A methionine sits at the heart of a helical patch on the YlbF family regulator from an Oscillospiraceae bacterium, the target of this 66-residue minibinder. The structures and binding outcomes described here were predicted by computer, and none was measured.

Target sequence: MNNMENILKKAHELGELLAESTELAEFQEMETAFFSDEDAQAAVAEYEKKSAELSKEMHSTAMTAEKLESFRQKMNENMAELTKNATAKAYLEAKSKFNRIITQVNEIIGYHIRGEEAGGCSGNCSGCSGCH

Starting binder: MSDKEIKEKYLKILEELFKKYSKNPATYPFYKLLVDAMKHAIQNTDDLDEAARIFLVGIKIFEDFQ

Computed backbone of the complex, before any changes:
């Protein structure tokens, strides 16, 4: 079996493990509840709209600590309003749990692809904790 | 420590905190946007006191979501 065939075999095995994970099952369950709940959908839509509006406001090149603090407070207010809806909160929490697995998988792959590249880790390796 | 080295340390700490606490899909765009703006502002200021103030706002983000 050549190296490419082994890579694809491992990718298939990884996909099977992800498909069997409790984190994916919980995410799918909360996703079903979310798409049956119009109030939860409206809460997420409003959060995304306000986040996009804040994103546009942060276009200024002269950001100060005071403006950044104001944006932090506005973003916190948007999140607090979103999480008043228990279904929206549960949906986003379950989605976050599963996305953490995907992020960790990508970190492992990236670590091996970079191969302790450019001043990476251990002895000559600084900033490894900053990889991602 | 030179000003450049101090600013680089701030940027590294902010990036490490961002990776640790930014895995929620609802909050990821929120944190990414704000942290990117902070890093840009730290890189472009000549005022180390302002850089430190921006860094402290970054720390507040992660304390808010603990």

That methionine, the target's Met75, initially lay against Phe30 and two leucines of the binder's second helix. The binder's third helix ran along the target's Ala65, Leu68 and Arg72. Each step mutated the best design so far and was compared with it.

Step 1 introduced A26I and F30L into the second helix, and predicted binding became far stronger. The binder's Ala26 had only grazed the target, whereas isoleucine packed against Tyr47, Met79, Leu82, Leu92 and Glu93, apparently filling a largely hydrophobic hollow. As the pose shifted, the binder's Leu30 kept the phenylalanine's contact with target Met75 and added Ser51, Ser55 and Met58. Both mutations were carried forward.

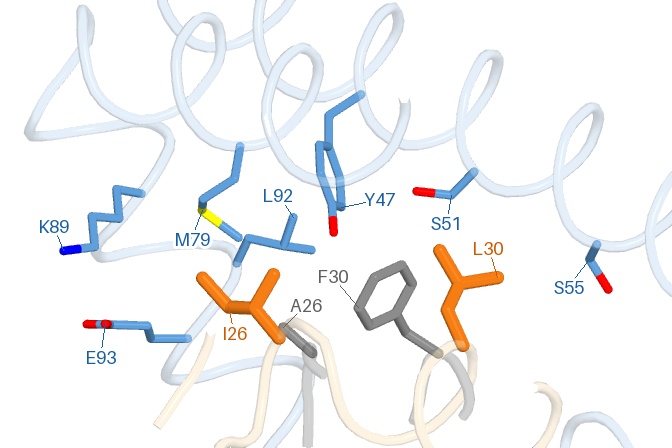
A26I and F30L near target Tyr47, Ser55, Met79 and Leu92, with the old binder overlaid on the new pose, old side chains gray, new ones orange and target residues blue. Each close-up shows one of several predicted models, with close polar atoms joined by dashes; some don't hold up in repeat predictions, and the text doesn't count them.

Step 2 tried L33N and M38K, and the design ranked far worse. Leucine's packing on the target's Ser55, Met58 and His59 shrank to a hydrogen bond with Ser55. Lysine gave up methionine's contact with target Leu68 for a hydrogen bond to the Met58 backbone, and the pose moved. The new bonds probably could not repay the lost packing, and the pair was dropped.

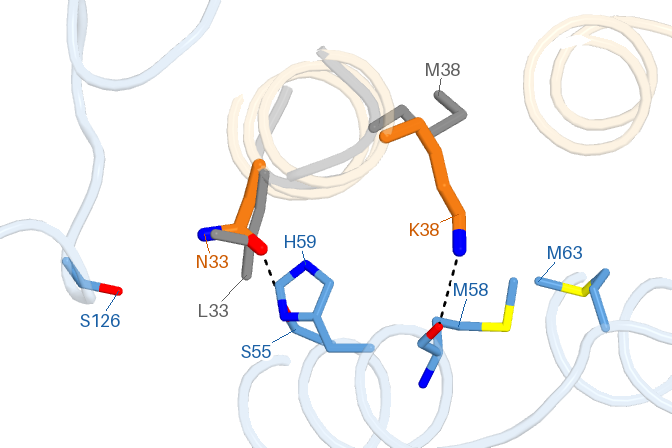
L33N and M38K near target Ser55, Met58, His59 and Met63, with the old binder overlaid.

With L30H, I54V, V57A and F65W in step 3, the predicted effect was strongly negative. The original side chains had covered target residues including Met58, Ala65, Leu68 and Met75. The variant could not be placed with confidence, so its contacts offered no explanation, and it was discarded.

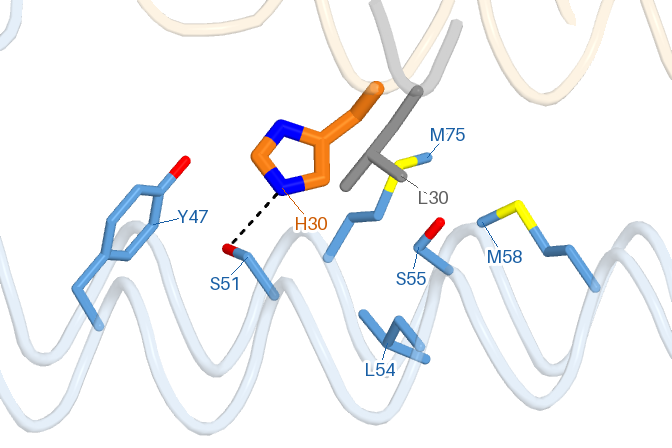
L30H among target Leu54, Ser55, Met58 and Met75.

Step 4 combined Y28L and L30V, which made the modelled interaction much weaker. Leucine scarcely reached the target's Arg100, where tyrosine had packed. Valine held only target Met75, losing Ser51, Ser55 and Met58. Both replacements were hydrophobic but shorter, suggesting that reach mattered, and neither was kept.

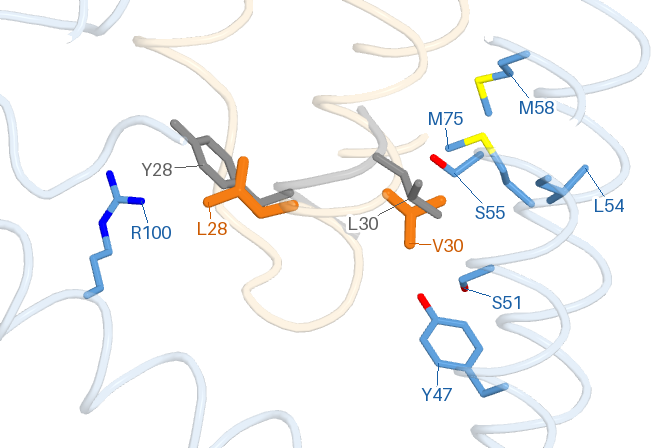
L30V and Y28L with target Ser55, Met58, Met75 and Arg100.

Step 5 brought Y31L, L33E, A37E and V57I, and predicted binding was stronger. The binder's Leu31 settled onto target Met75, which tyrosine had only brushed, and its Ile57 added Ala65 to valine's contacts with Leu68 and Glu69. Glutamate at 33 replaced leucine's packing on the target's Ser55 and His59 with hydrogen bonds while still touching Met58. Glutamate at 37 kept alanine's contact with target Met63, added Met58 and bonded to His59. Glutamate can pack with its stem and bond with its tip, which may suit this mixed surface better than the shorter asparagine tried at 33. All four were carried forward, their individual shares unknown.

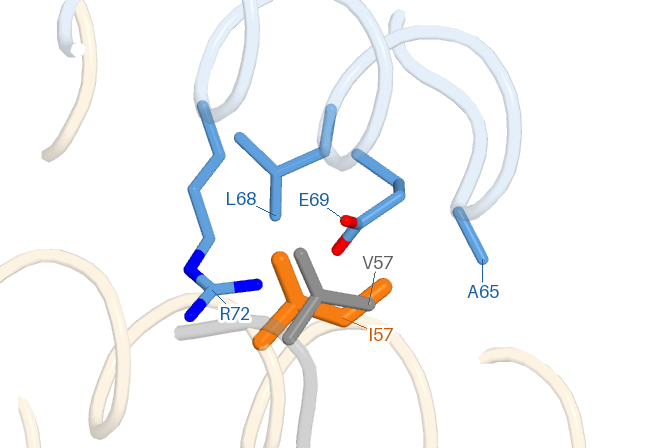
V57I beside target Ala65, Leu68, Glu69 and Arg72.

After V35L and D64E in step 6, predicted binding was essentially unchanged. Neither residue at binder position 35 made steady contact. In the third helix, glutamate preserved aspartate's salt bridge to target Arg72 and hydrogen bond to Asn76, so either acid seemed to serve. The best design so far stayed in place.

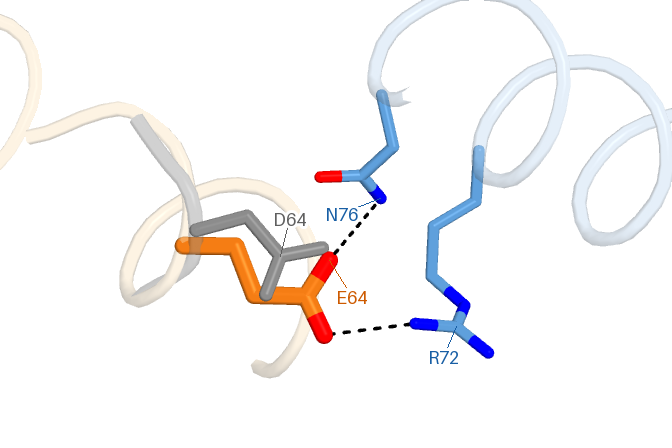
D64E facing target Arg72 and Asn76.

Step 7, with I54L and F65N in the third helix, ranked about the same and was not adopted. Leucine covered the target's Thr64, Ala65 and Leu68 just as isoleucine had. Asparagine lost nearly all of phenylalanine's packing on target Met75, Asn76 and Met79, hinting that the ring contributed less than its contacts suggested.

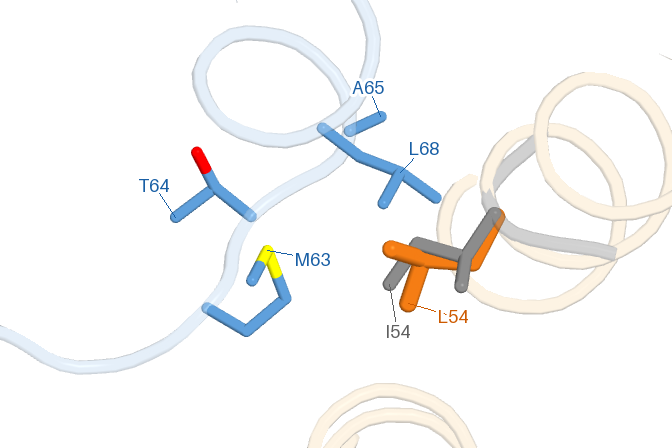
I54L near target Met63, Thr64, Ala65 and Leu68.

K4E and T27V followed in step 8, with a neutral predicted effect. Binder position 4, in the first helix, had no lasting contact with either charge. Valine, like the similarly shaped threonine, only skimmed the target's Tyr47 and Met79. Both mutations were left behind.

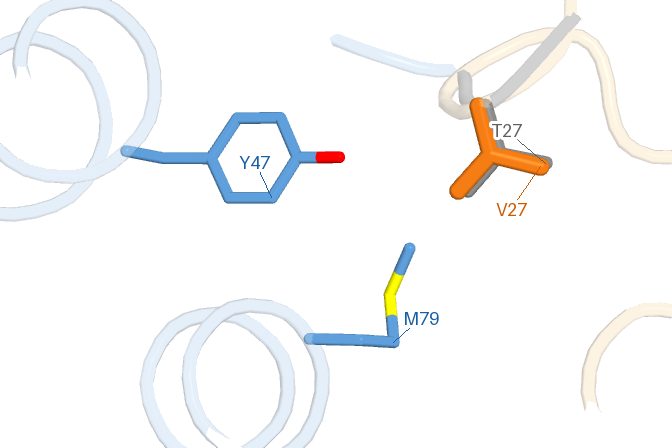
T27V near target Tyr47 and Met79.

Step 9 paired L30F with D64E, and the modelled interaction held level. Phenylalanine matched leucine's contacts with the target's Leu54, Ser55, Met58 and Met75 and added Phe71, while glutamate again engaged Arg72 and Asn76. Neither was retained. Either large hydrophobic residue seemed to fit at binder position 30, pointing indirectly to Ile26 as the main source of the gain in step 1.

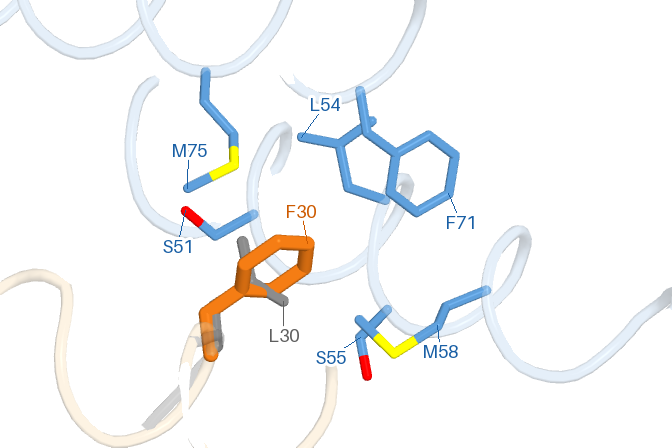
L30F among target Leu54, Met58, Phe71 and Met75.

Step 10 made P25L, Y28H, L30E and E37D, and predicted binding was far weaker. Leucine lost proline's contacts with the target's Ser96 and Lys97, and histidine left Arg100 for a hydrogen bond to Tyr47. Glutamate at 30 made only glancing contact, plausibly because a charge was unwelcome between the target's methionines. The shorter aspartate at 37 still bonded to target His59 but no longer packed. The binder's Ile26 also lost much of its packing, and the set was rejected.

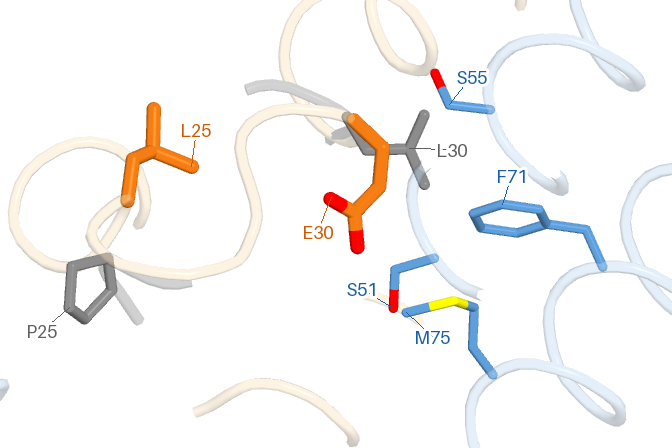
L30E and P25L with the old binder overlaid, showing target Ser51, Ser55, Phe71 and Met75.

The design from step 11, carrying P25R, E37R, M38L and K60R, ranked much worse and was set aside. Arginine at 25 hardly met target Ser96, where proline had packed. Arginine at 37 traded the His59 hydrogen bond for bonds to the target backbone at Met58 and Thr61. Leucine preserved methionine's contact with target Leu68, and arginine at 60 packed on Arg72 as lysine had, but close to its like charge. Losing the proline or the His59 bond may have been costly, though neither was tested alone.

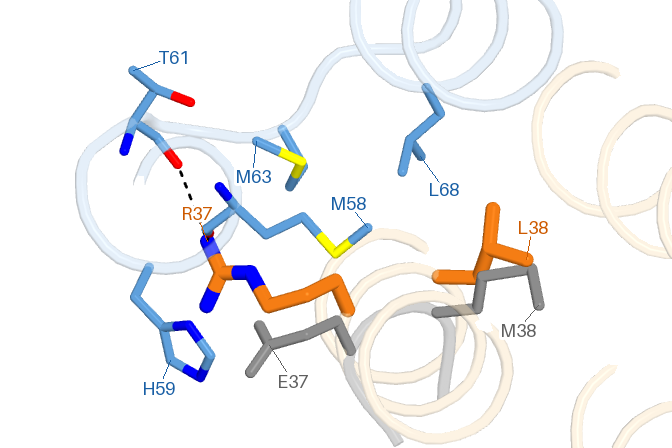
E37R and M38L near target Met58, His59, Thr61, Met63 and Leu68.

In step 12, K32S and E50S made no appreciable difference to predicted binding. The serines gave up lysine's salt bridge to target Glu107 and glutamate's packing and backbone hydrogen bond at Ala65. These contacts looked dispensable, although a new salt bridge from binder Arg53 to target Glu66 may have compensated. The best design so far stood.

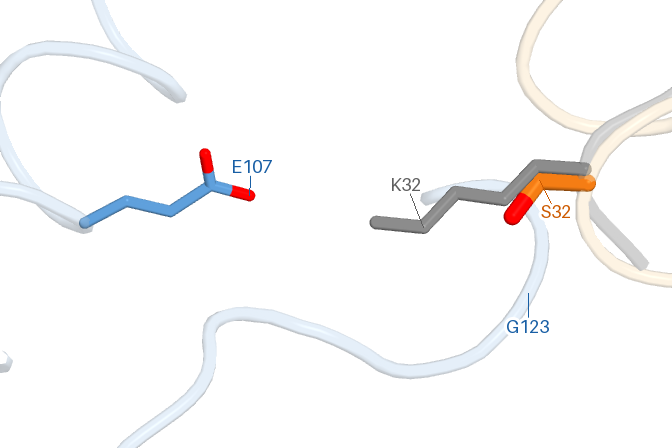
K32S with target Glu107 and Gly123.

Step 13 tested K32Q and A41D, and the predicted effect was sharply negative. Glutamine lost the bridge to target Glu107, but so had serine without evident harm. Suspicion therefore fell on aspartate, which put a charge where alanine had nestled against target Met63 and largely lost that contact. The binder's Glu33 also let go of target His59, and the pair was discarded.

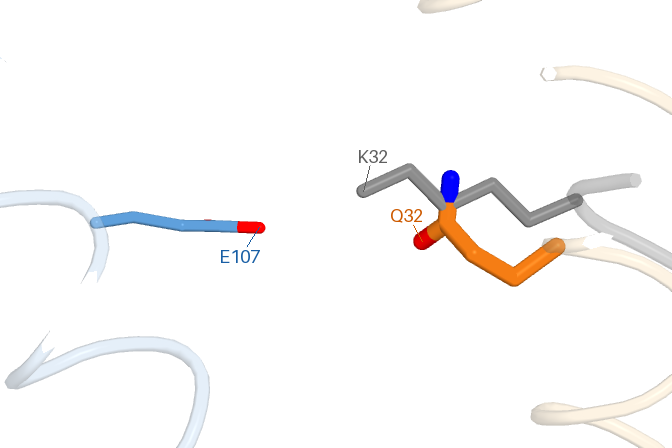
K32Q near target Glu107.

With E50K and I54A in step 14, the modelled interaction got weaker. Both positions lost steady contact with the target's Thr64, Ala65 and Leu68 region, and the pose shifted. Since serine had been tolerated at binder position 50, removing the bulky side chain at 54 was the likelier cause, though the lysine may have contributed. Neither was kept.

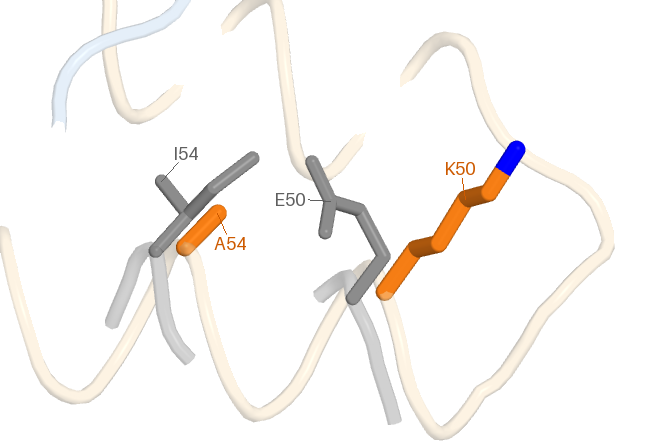
I54A and E50K with the old binder overlaid and no target residue near enough to draw.

Step 15 introduced N24Q and V35L, and the design ranked better. Asparagine, in the loop before the binder's second helix, had just grazed target Met79, while glutamine made no steady contact, nor did either residue at 35. The contacts did not explain the gain. Both mutations were carried forward.

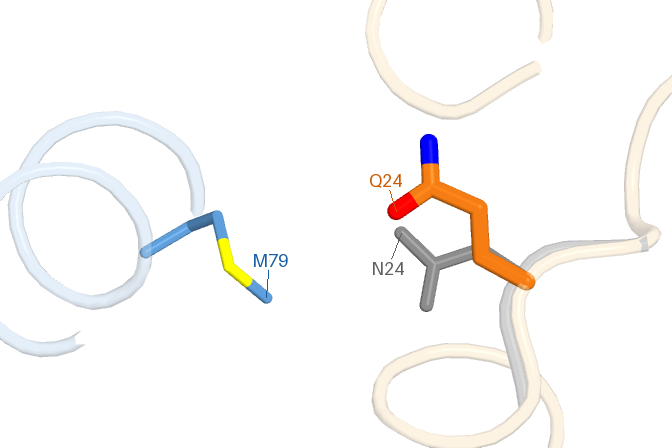
N24Q near target Met79.

Step 16 applied Y28E and K60W, giving weaker predicted binding. Glutamate lost tyrosine's packing on target Arg100 and formed no salt bridge in its place. Tryptophan still packed on target Arg72 and removed lysine's like charge, but any benefit was apparently outweighed. The pair was dropped.

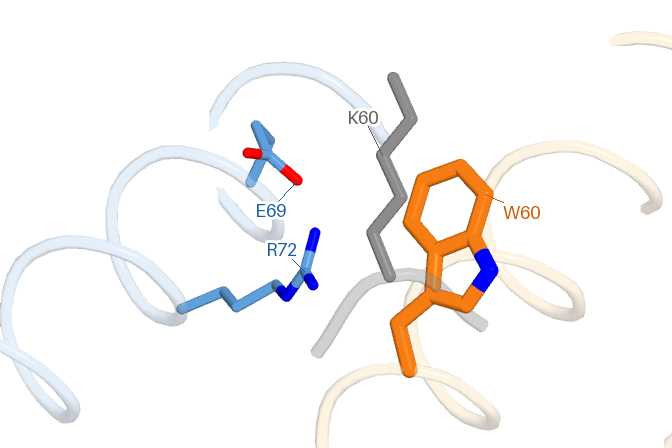
K60W beside target Glu69 and Arg72.

The best design overall came from step 15 and combined A26I, F30L, Y31L, L33E, A37E, V57I, N24Q and V35L. It ranked far better than the start, with a confidently predicted interface.

Final binder: MSDKEIKEKYLKILEELFKKYSKQPITYPLLKELLDEMKHAIQNTDDLDEAARIFLIGIKIFEDFQ

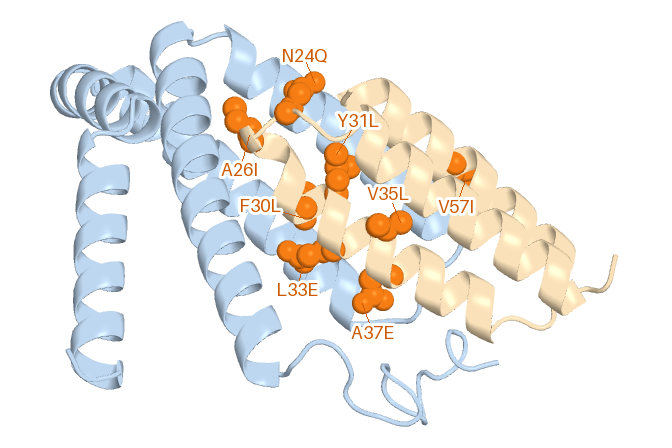
The whole final complex, with the target pale blue, the binder pale orange and side chains that differ from the start as orange spheres.

For this target, the predictions favored a well-filled hydrophobic interface: isoleucine at binder position 26 against the target's Tyr47, Met79 and Leu92, leucine or phenylalanine at 30 between Met58 and Met75, and isoleucine or leucine at 54 over Ala65 and Leu68. Binder Leu31, Leu34, Met38, Ile57 and Ile61 extended that surface. Around it, the favored design placed glutamates at 33 and 37 toward target His59, an acid at 64 toward Arg72, and alanine at 41 against Met63. Binder Pro25 and Tyr28 looked worth keeping, since every variant replacing either ranked worse, though always alongside other mutations. With the same caveat, the predictions argued against small or polar residues at binder position 30, alanine at 54, and a charge at 38 or 41.